Interviewer: The site is a helical face of an antirestriction protein from Enterobacter hormaechei, where nonpolar side chains lie among acidic ones. How can a minibinder cover the greasy part without burying unpaired charges?

The target sequence: MSAENQTYIKPVATAFGTTKEEFYSWLFGDYALKASVMTHRLMQVMCKEYCGDVTWQGYMVFEDCGFICPKCDQSFKLEWPLNYYSGRVSPQAAGIIVTIFVMQHCFETAVEYAHNEFACRMMEAMDKLKDYAGTLPERGEIFKAIN

The starting binder: SKEERRARYEANREASRDLATGLQKAIDRAGRENGMTKEEIREAKREALDIVMELTKEMLAAEEAEDAADD

Modelled complex:
């Protein structure tokens, strides 16, 4: 019997909040400021084209996970030599990549300070975001970037 | 010296975060290779994280006690 009777509904990203500050507070709690600063810096480091003059829109996936990405029509050339990655991606893919890197950093910081509950939250959020990324056409580029 | 203590504490924190990250990656890899479900892998990673966090708490307490004994 196929899974037809159990209609598989692709996870959907829905806009979260009207400001990036609302998104960061929601997902990162006390780490919100760190996450916000790191998002911007990672985009600057990974993307020479990034000018910093774009609006960012947060998205919710699975009601307890999310990502934030540039709200624009531009694609982004991302380079991450540590993973031997170079590729051109949409704003969504760029945002997911950067959000995963921010989550990983916040996870590591939380471990250093023994912030167990938050470290667990970041670990699980990364897993869910990777699950979502796996449903996207750009999954190959995303997984190459985050290796 | 204080400088040597601080450097050791920083190295200990680096070791804790590297262990946590290493275990996450190792469990992801081993779980996929052994056909574990995503939920089983997440549970295993949560258990491993709990162990690392208990070790980190003990390490931080020991560092705090060492600082209190020194001036």
């Amino acid at each position: 019997m196929s899974a037809e009777n159990q209609t598989y509904i692709k996870p959907v990203a829905t806009a979260f909040g009207t400001t990036k500050e609302e998104f960061y507070s929601w997902l990162f709690g006390d780490y919100a400021l760190k996450a916000s600063v790191m998002t911007h810096r990672l985009m600057q480091v990974m993307c020479k084209e990034y000018c910093g003059d774009v609006t960012w829109q947060g998205y919710m996936v699975f009601e307890d996970c999310g990502f934030i990405c540039p709200k624009c029509d531009q694609s982004f050339k991302l380079e991450w030599p540590l993973n031997y990655y170079s590729g051109r991606v949409s704003p969504q893919a760029a945002g997911i990549i950067v959000t995963i890197f921010v989550m990983q950093h916040c996870f590591e910081t939380a471990v250093e300070y023994a912030h167990n509950e938050f470290a667990c939250r970041m670990m699980e959020a990364m897993d869910k975001l990777k699950d979502y990324a796996g449903t996207l056409p750009e999954r190959g580029e995303i997984f190459k970037a985050i290796n | 010296s204080k400088e040597e203590r601080r450097a050791r504490y920083e190295a200990n924190r680096e070791a804790s975060r590297d262990l946590a990250t290493g275990l996450q990656k190792a469990i992801d890899r081993a779980g996929r290779e052994n056909g574990m479900t995503k939920e089983e892998i997440r549970e295993a990673k949560r258990e491993a994280l709990d162990i690392v966090m208990e070790l980190t708490k003990e390490m931080l307490a020991a560092e705090e006690a060492e600082d209190a004994a020194d001036d």

Designer: It approaches with two helices. Every structure and binding outcome here is computed, and none is measured. The binder has 71 residues, so numbers above 100 belong to the target.

Interviewer: Take Thr21→Leu, Lys45→Tyr and Leu49→Phe. Thr21 hydrogen-bonds to Gln104 and Glu108, Lys45 pairs with Asp127 and rests on Met123, and Leu49 nestles against Phe107, Ala119, Cys120 and Met123. Is this design predicted to bind more strongly?

Designer: No, far more weakly, with no reliable placement on the target. Lost polar partners or added bulk could be responsible. The start remains the working design.

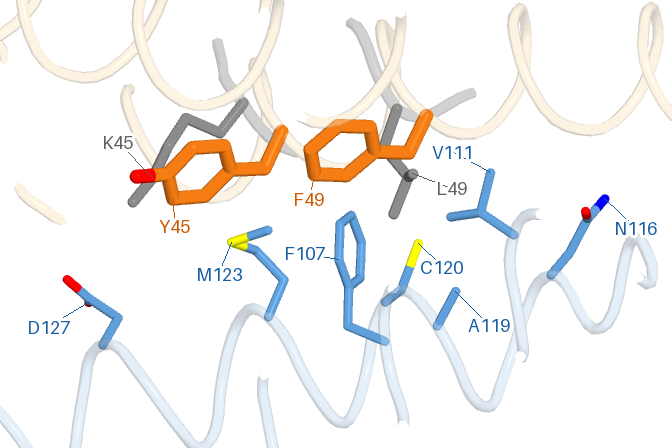
Leu49→Phe and Lys45→Tyr near Phe107, Met123 and Asp127, with old side chains gray, new ones orange and target residues blue. These views use one predicted model apiece and draw its polar contacts as dashes; the text follows the consensus of the predictions, so the two can differ.

Interviewer: Now Glu14→Asn, Gln24→Leu and Met53→Leu. Glu14 has no lasting contact, Gln24 lies on Phe107 and Met123, and Met53 meets Val111, Ala114, His115 and Asn116. Can this out-bind the working design?

Designer: It is predicted to, and becomes the working design. Asn14 grazes Glu112, Leu24 keeps glutamine's partners, and Leu53 meets Val111, Asn116 and Ala119, while Thr21 loses its bond to Glu108. Leucine plausibly suits these greasy surroundings, though no replacement earns the credit alone.

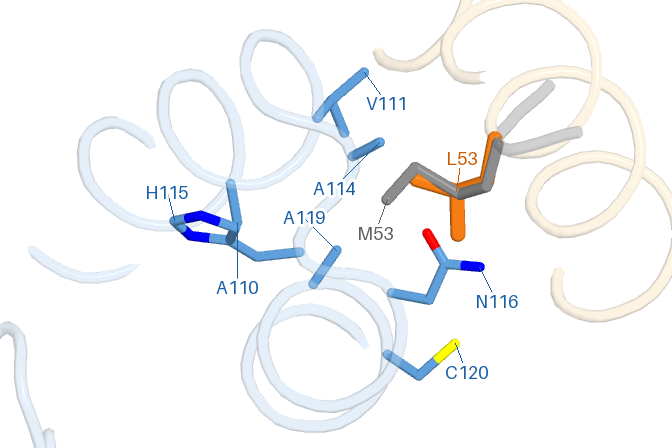
Met53→Leu beside Val111, Asn116 and Ala119.

Interviewer: Lys57→Pro replaces a residue that only brushes Ala114 and Asn116. Is the prediction a stronger binder or a weaker one?

Designer: A much weaker one, without a dependable bound arrangement. Proline lacks a backbone amide hydrogen and probably disrupts the second helix.

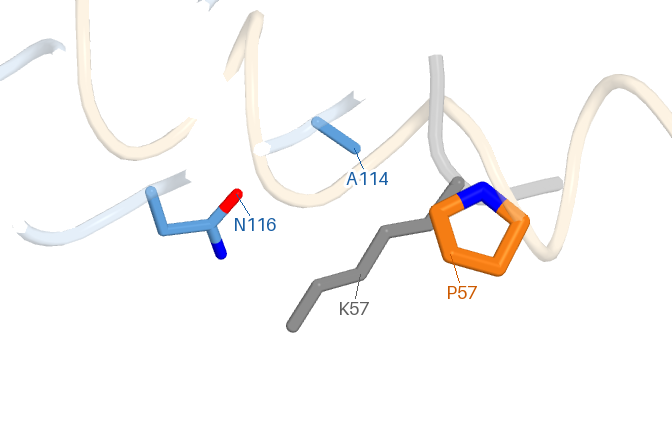
Lys57→Pro near Ala114 and Asn116, overlaid on the earlier design's pose.

Interviewer: Next come Thr21→Asn and Thr56→Ser. Thr21 bonds to Gln104, and Thr56 leans on Ala114. Does the design lose predicted affinity?

Designer: No, it gains, and both carry forward. Asn21 bonds to Gln104 and Glu108, and Ser56 to the backbone of Val111 and Glu112. Arg13 also gains a bond to Glu112's backbone and contact with Tyr113. The richer hydrogen bonding may explain the pair's advantage.

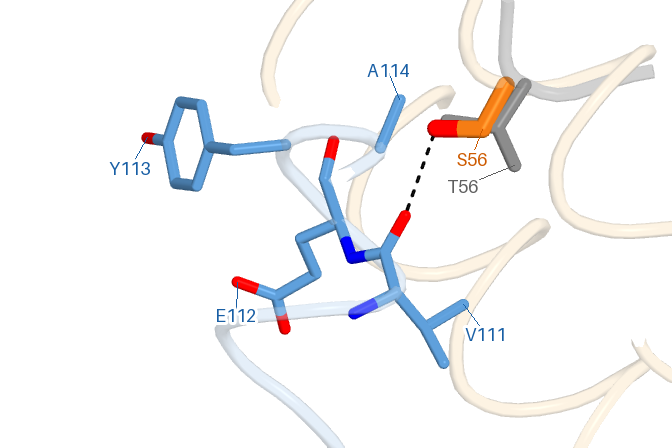
Thr56→Ser beside Val111, Glu112 and Ala114.

Interviewer: Consider Arg29→Gln, at a position without steady target contact. Does it raise, lower or preserve modelled binding?

Designer: It preserves it. Glutamine also stays clear of the target, so this charge seems dispensable. The working design keeps Arg29.

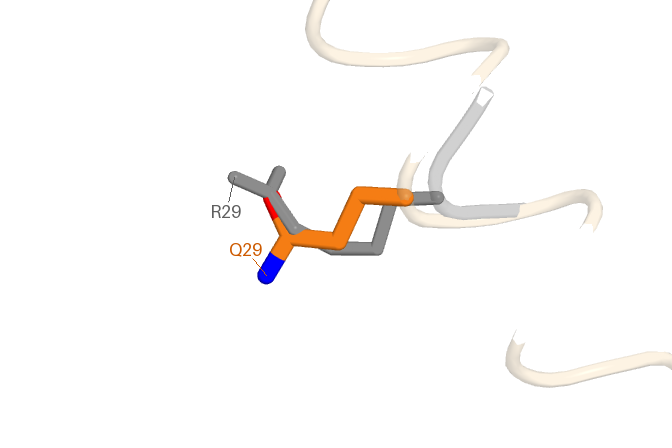
Arg29→Gln, with no target residue close enough to draw.

Interviewer: Take Arg13→Tyr, Ala20→Gln and Leu60→His. Arg13 engages Glu112 and Tyr113, Ala20 fits against Phe107 and Val111, and Leu60 touches Tyr113. Is stronger binding predicted?

Designer: No, far weaker. Tyr13 touches Glu112 without the backbone bond, Gln20 only skims Val111, and Arg17 loses its salt bridge to Glu112. His60 bonds to Glu112's backbone, apparently without compensating. Glutamine may be too large and polar for alanine's niche.

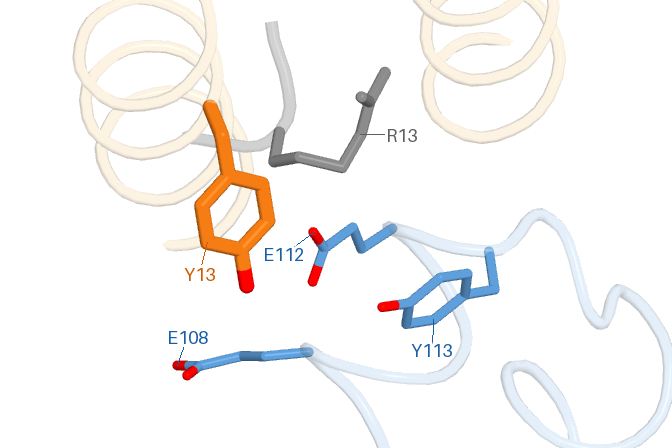
Arg13→Tyr near Glu108, Glu112 and Tyr113.

Interviewer: Now Val52→Leu, Ser56→Pro and Leu60→His. Val52 brushes Val111, Ser56 bonds to the target's backbone, and Leu60 rests on Tyr113. Can this beat the working design?

Designer: No, its predicted binding falls far short. Leu52 makes no lasting contact, and Pro56 and His60 make only glancing ones. Proline removes serine's hydroxyl and may bend the helix, although the other replacements could contribute.

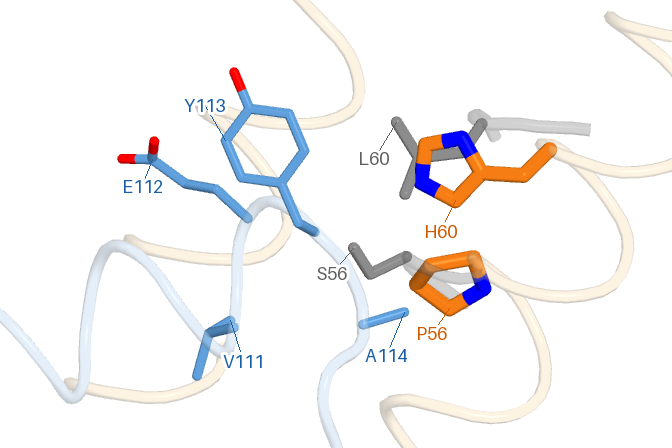
Ser56→Pro and Leu60→His near Val111, Glu112, Tyr113 and Ala114.

Interviewer: Glu58→Lys reverses a charge with no steady target partner. Is the expected binding stronger or weaker?

Designer: Stronger, and Lys58 joins the working design. It has no steady partner either, and Arg46 regaining contact with Cys120 explains little, since that also happens with Arg29→Gln. Longer-range attraction to this acidic face is possible but unproven.

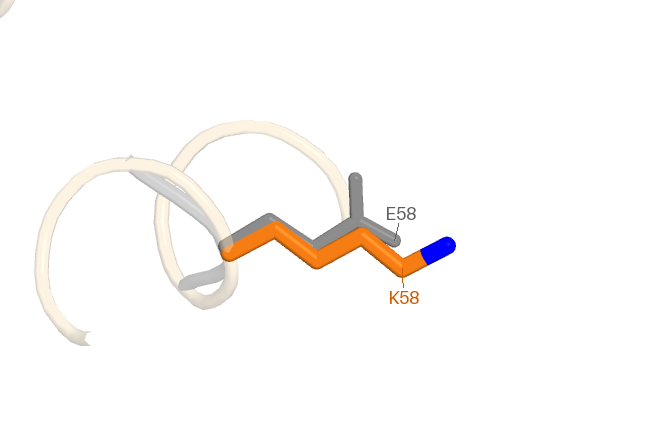
Glu58→Lys, with no target residue near enough to show.

Interviewer: Val52→Asn changes the residue that brushes Val111. Does it cost predicted affinity?

Designer: Yes, affinity drops. Asn52 has no stable target contact. Leu49 loses Met123 and Leu53 loses Ala114, though Glu54 gains a bond to Asn116. Valine may support the neighboring side chains through its shape and nonpolar character.

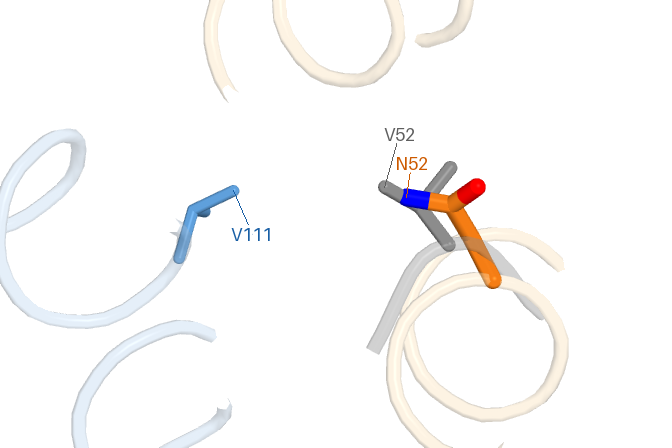
Val52→Asn near Val111.

Interviewer: Consider Leu53→Val. The leucine contacts Val111, Ala114, Asn116 and Ala119. What happens to modelled binding?

Designer: It is preserved. Valine reaches only Ala114 and Asn116, but Asp50 gains a hydrogen bond to Asn116, perhaps offsetting the reduced packing. Leu53 stays.

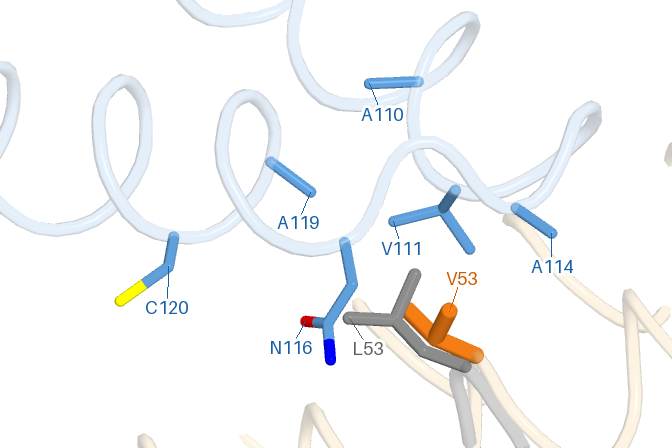
Leu53→Val among Val111, Ala114, Asn116 and Ala119.

Interviewer: And Leu53→Ile, starting from those same contacts? Is it predicted to bind more strongly?

Designer: No, it appears comparable, so Leu53 stays again. Isoleucine retains all but Ala119, and Asp50 again bonds to Asn116. This position seems to accept various branched aliphatic side chains.

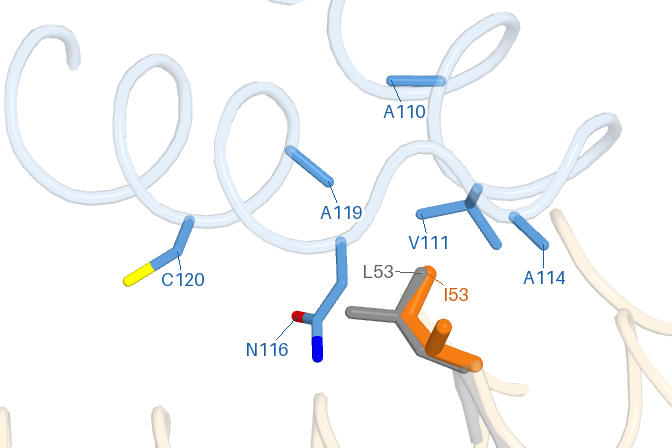
Leu53→Ile among Val111, Ala114, Asn116 and Ala119.

Interviewer: Next are Leu49→Phe, Ser56→Asn and Lys57→Arg. Leu49 sits on the nonpolar patch, Ser56 bonds to the backbone of Val111 and Glu112, and Lys57 grazes Ala114. Can this out-bind the working design?

Designer: No, it is predicted to fall well short. Phe49 adds contact with Val111, but Leu53 loses it. Asn56 bonds only to Val111's backbone, and Arg57 skims Asn116. The larger side chains may crowd their neighbors.

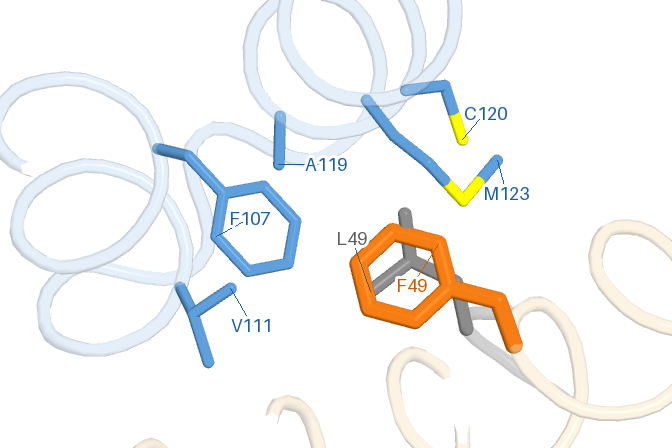
Leu49→Phe against Phe107, Val111, Ala119, Cys120 and Met123.

Interviewer: Take Arg42→Tyr and Arg46→Asn. Arg42 lies against Glu124, while Arg46 forms a salt bridge with it and touches Cys120. Stronger or weaker, by prediction?

Designer: Much weaker, and no convincing complex emerges. Removing both positive charges probably leaves Glu124 without a complementary partner.

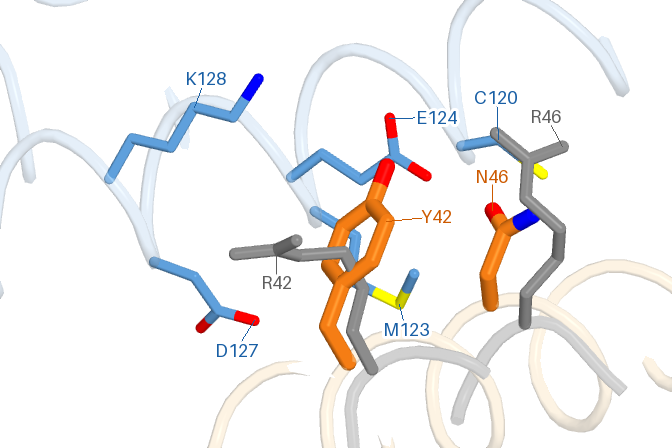
Arg42→Tyr and Arg46→Asn near Cys120 and Glu124, overlaid on the earlier design's pose.

Interviewer: Now Arg13→Ala and Leu53→Phe. Arg13 holds Glu112's backbone and touches Tyr113, and Leu53 spans Val111, Ala114, Asn116 and Ala119. Is predicted affinity lost?

Designer: Yes, a great deal. Ala13 merely touches Glu112, Phe53 meets only Ala114 and Asn116, and Ser56 loses its bond to Val111. Valine at 53 has the same partners without a penalty, so the ring's bulk or the missing arginine is a likelier cause.

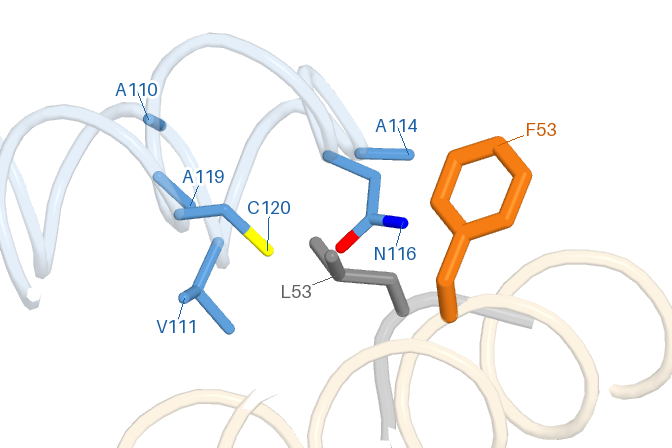
Leu53→Phe near Val111, Ala114, Asn116 and Ala119.

Interviewer: Consider Leu49→Phe, Asp50→Pro and Leu53→Phe. The leucines cover the patch around Ala119, and Asp50 brushes Cys120. Does modelled binding rise, fall or hold?

Designer: It falls sharply. Phe49 gains Val111 and Asn116 but loses Met123, Phe53 meets only Ala114 and Asn116, and Pro50 has no steady contact. Arg13 and Ser56 both release Glu112's backbone. Bulky rings and a proline could each distort the fit.

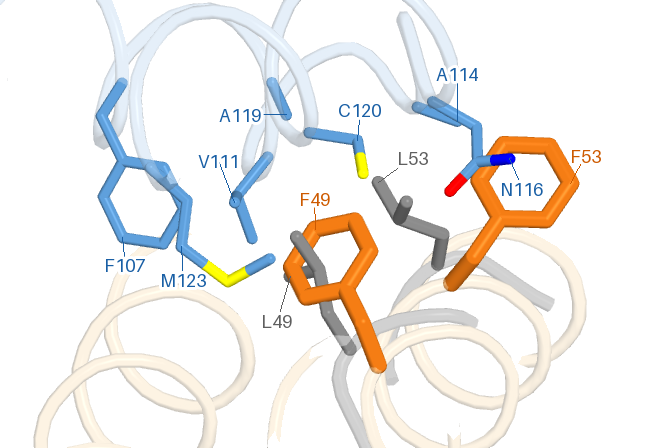
Leu49→Phe and Leu53→Phe near Phe107, Val111, Asn116 and Met123.

Interviewer: Take Ser16→Gly and Arg17→Met. Ser16 grazes Val111, while Arg17 lies along Glu108 and forms a salt bridge with Glu112. Is this predicted to bind more strongly?

Designer: No, far more weakly. Met17 touches Glu108, Val111 and Glu112 but cannot pair charges. Gly16 has no lasting contact, and Ala20 leaves Phe107 and Val111. The lost salt bridge and glycine's tendency to loosen helices may both matter.

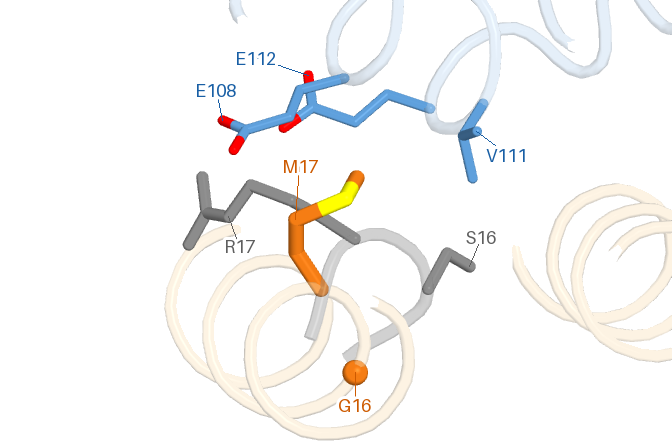
Arg17→Met and Ser16→Gly near Glu108, Val111 and Glu112.

Interviewer: Which design comes out best overall?

Designer: The one carrying Glu14→Asn, Thr21→Asn, Gln24→Leu, Met53→Leu, Thr56→Ser and Glu58→Lys. It is predicted to bind far better than the start, with a confidently modelled interface.

Its sequence: SKEERRARYEANRNASRDLANGLLKAIDRAGRENGMTKEEIREAKREALDIVLELSKKMLAAEEAEDAADD

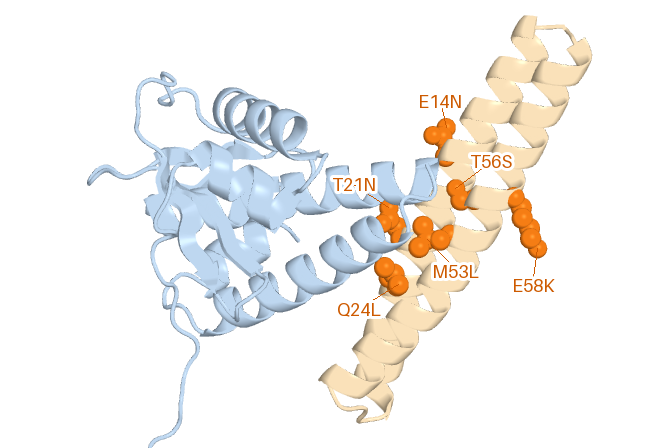
The final complex, with the target pale blue, the binder pale orange and side chains that differ from the start as orange spheres.

Interviewer: So what does this target want from a binder?

Designer: The predictions favor an aliphatic center, with Ala20, Leu24, Leu49 and Leu53 covering the target's Phe107, Val111, Ala119 and Met123. Valine or isoleucine also serves at 53, and valine is preferred to asparagine at 52.

Around that center, they favor positive side chains facing acids: Arg17 at Glu112, Arg42 and Arg46 at Glu124, Lys45 at Asp127 and Lys38 at Asp131. Asn21 supplies hydrogen bonds to Gln104 and Glu108, while Arg13 and the small Ser56 reach the target's backbone. Away from the interface, lysine is preferred to glutamate at 58.

They argue against proline in the second helix, phenylalanine at 49 or 53, and removing the interface arginines, although most of those warnings rest on combined replacements whose individual effects remain uncertain.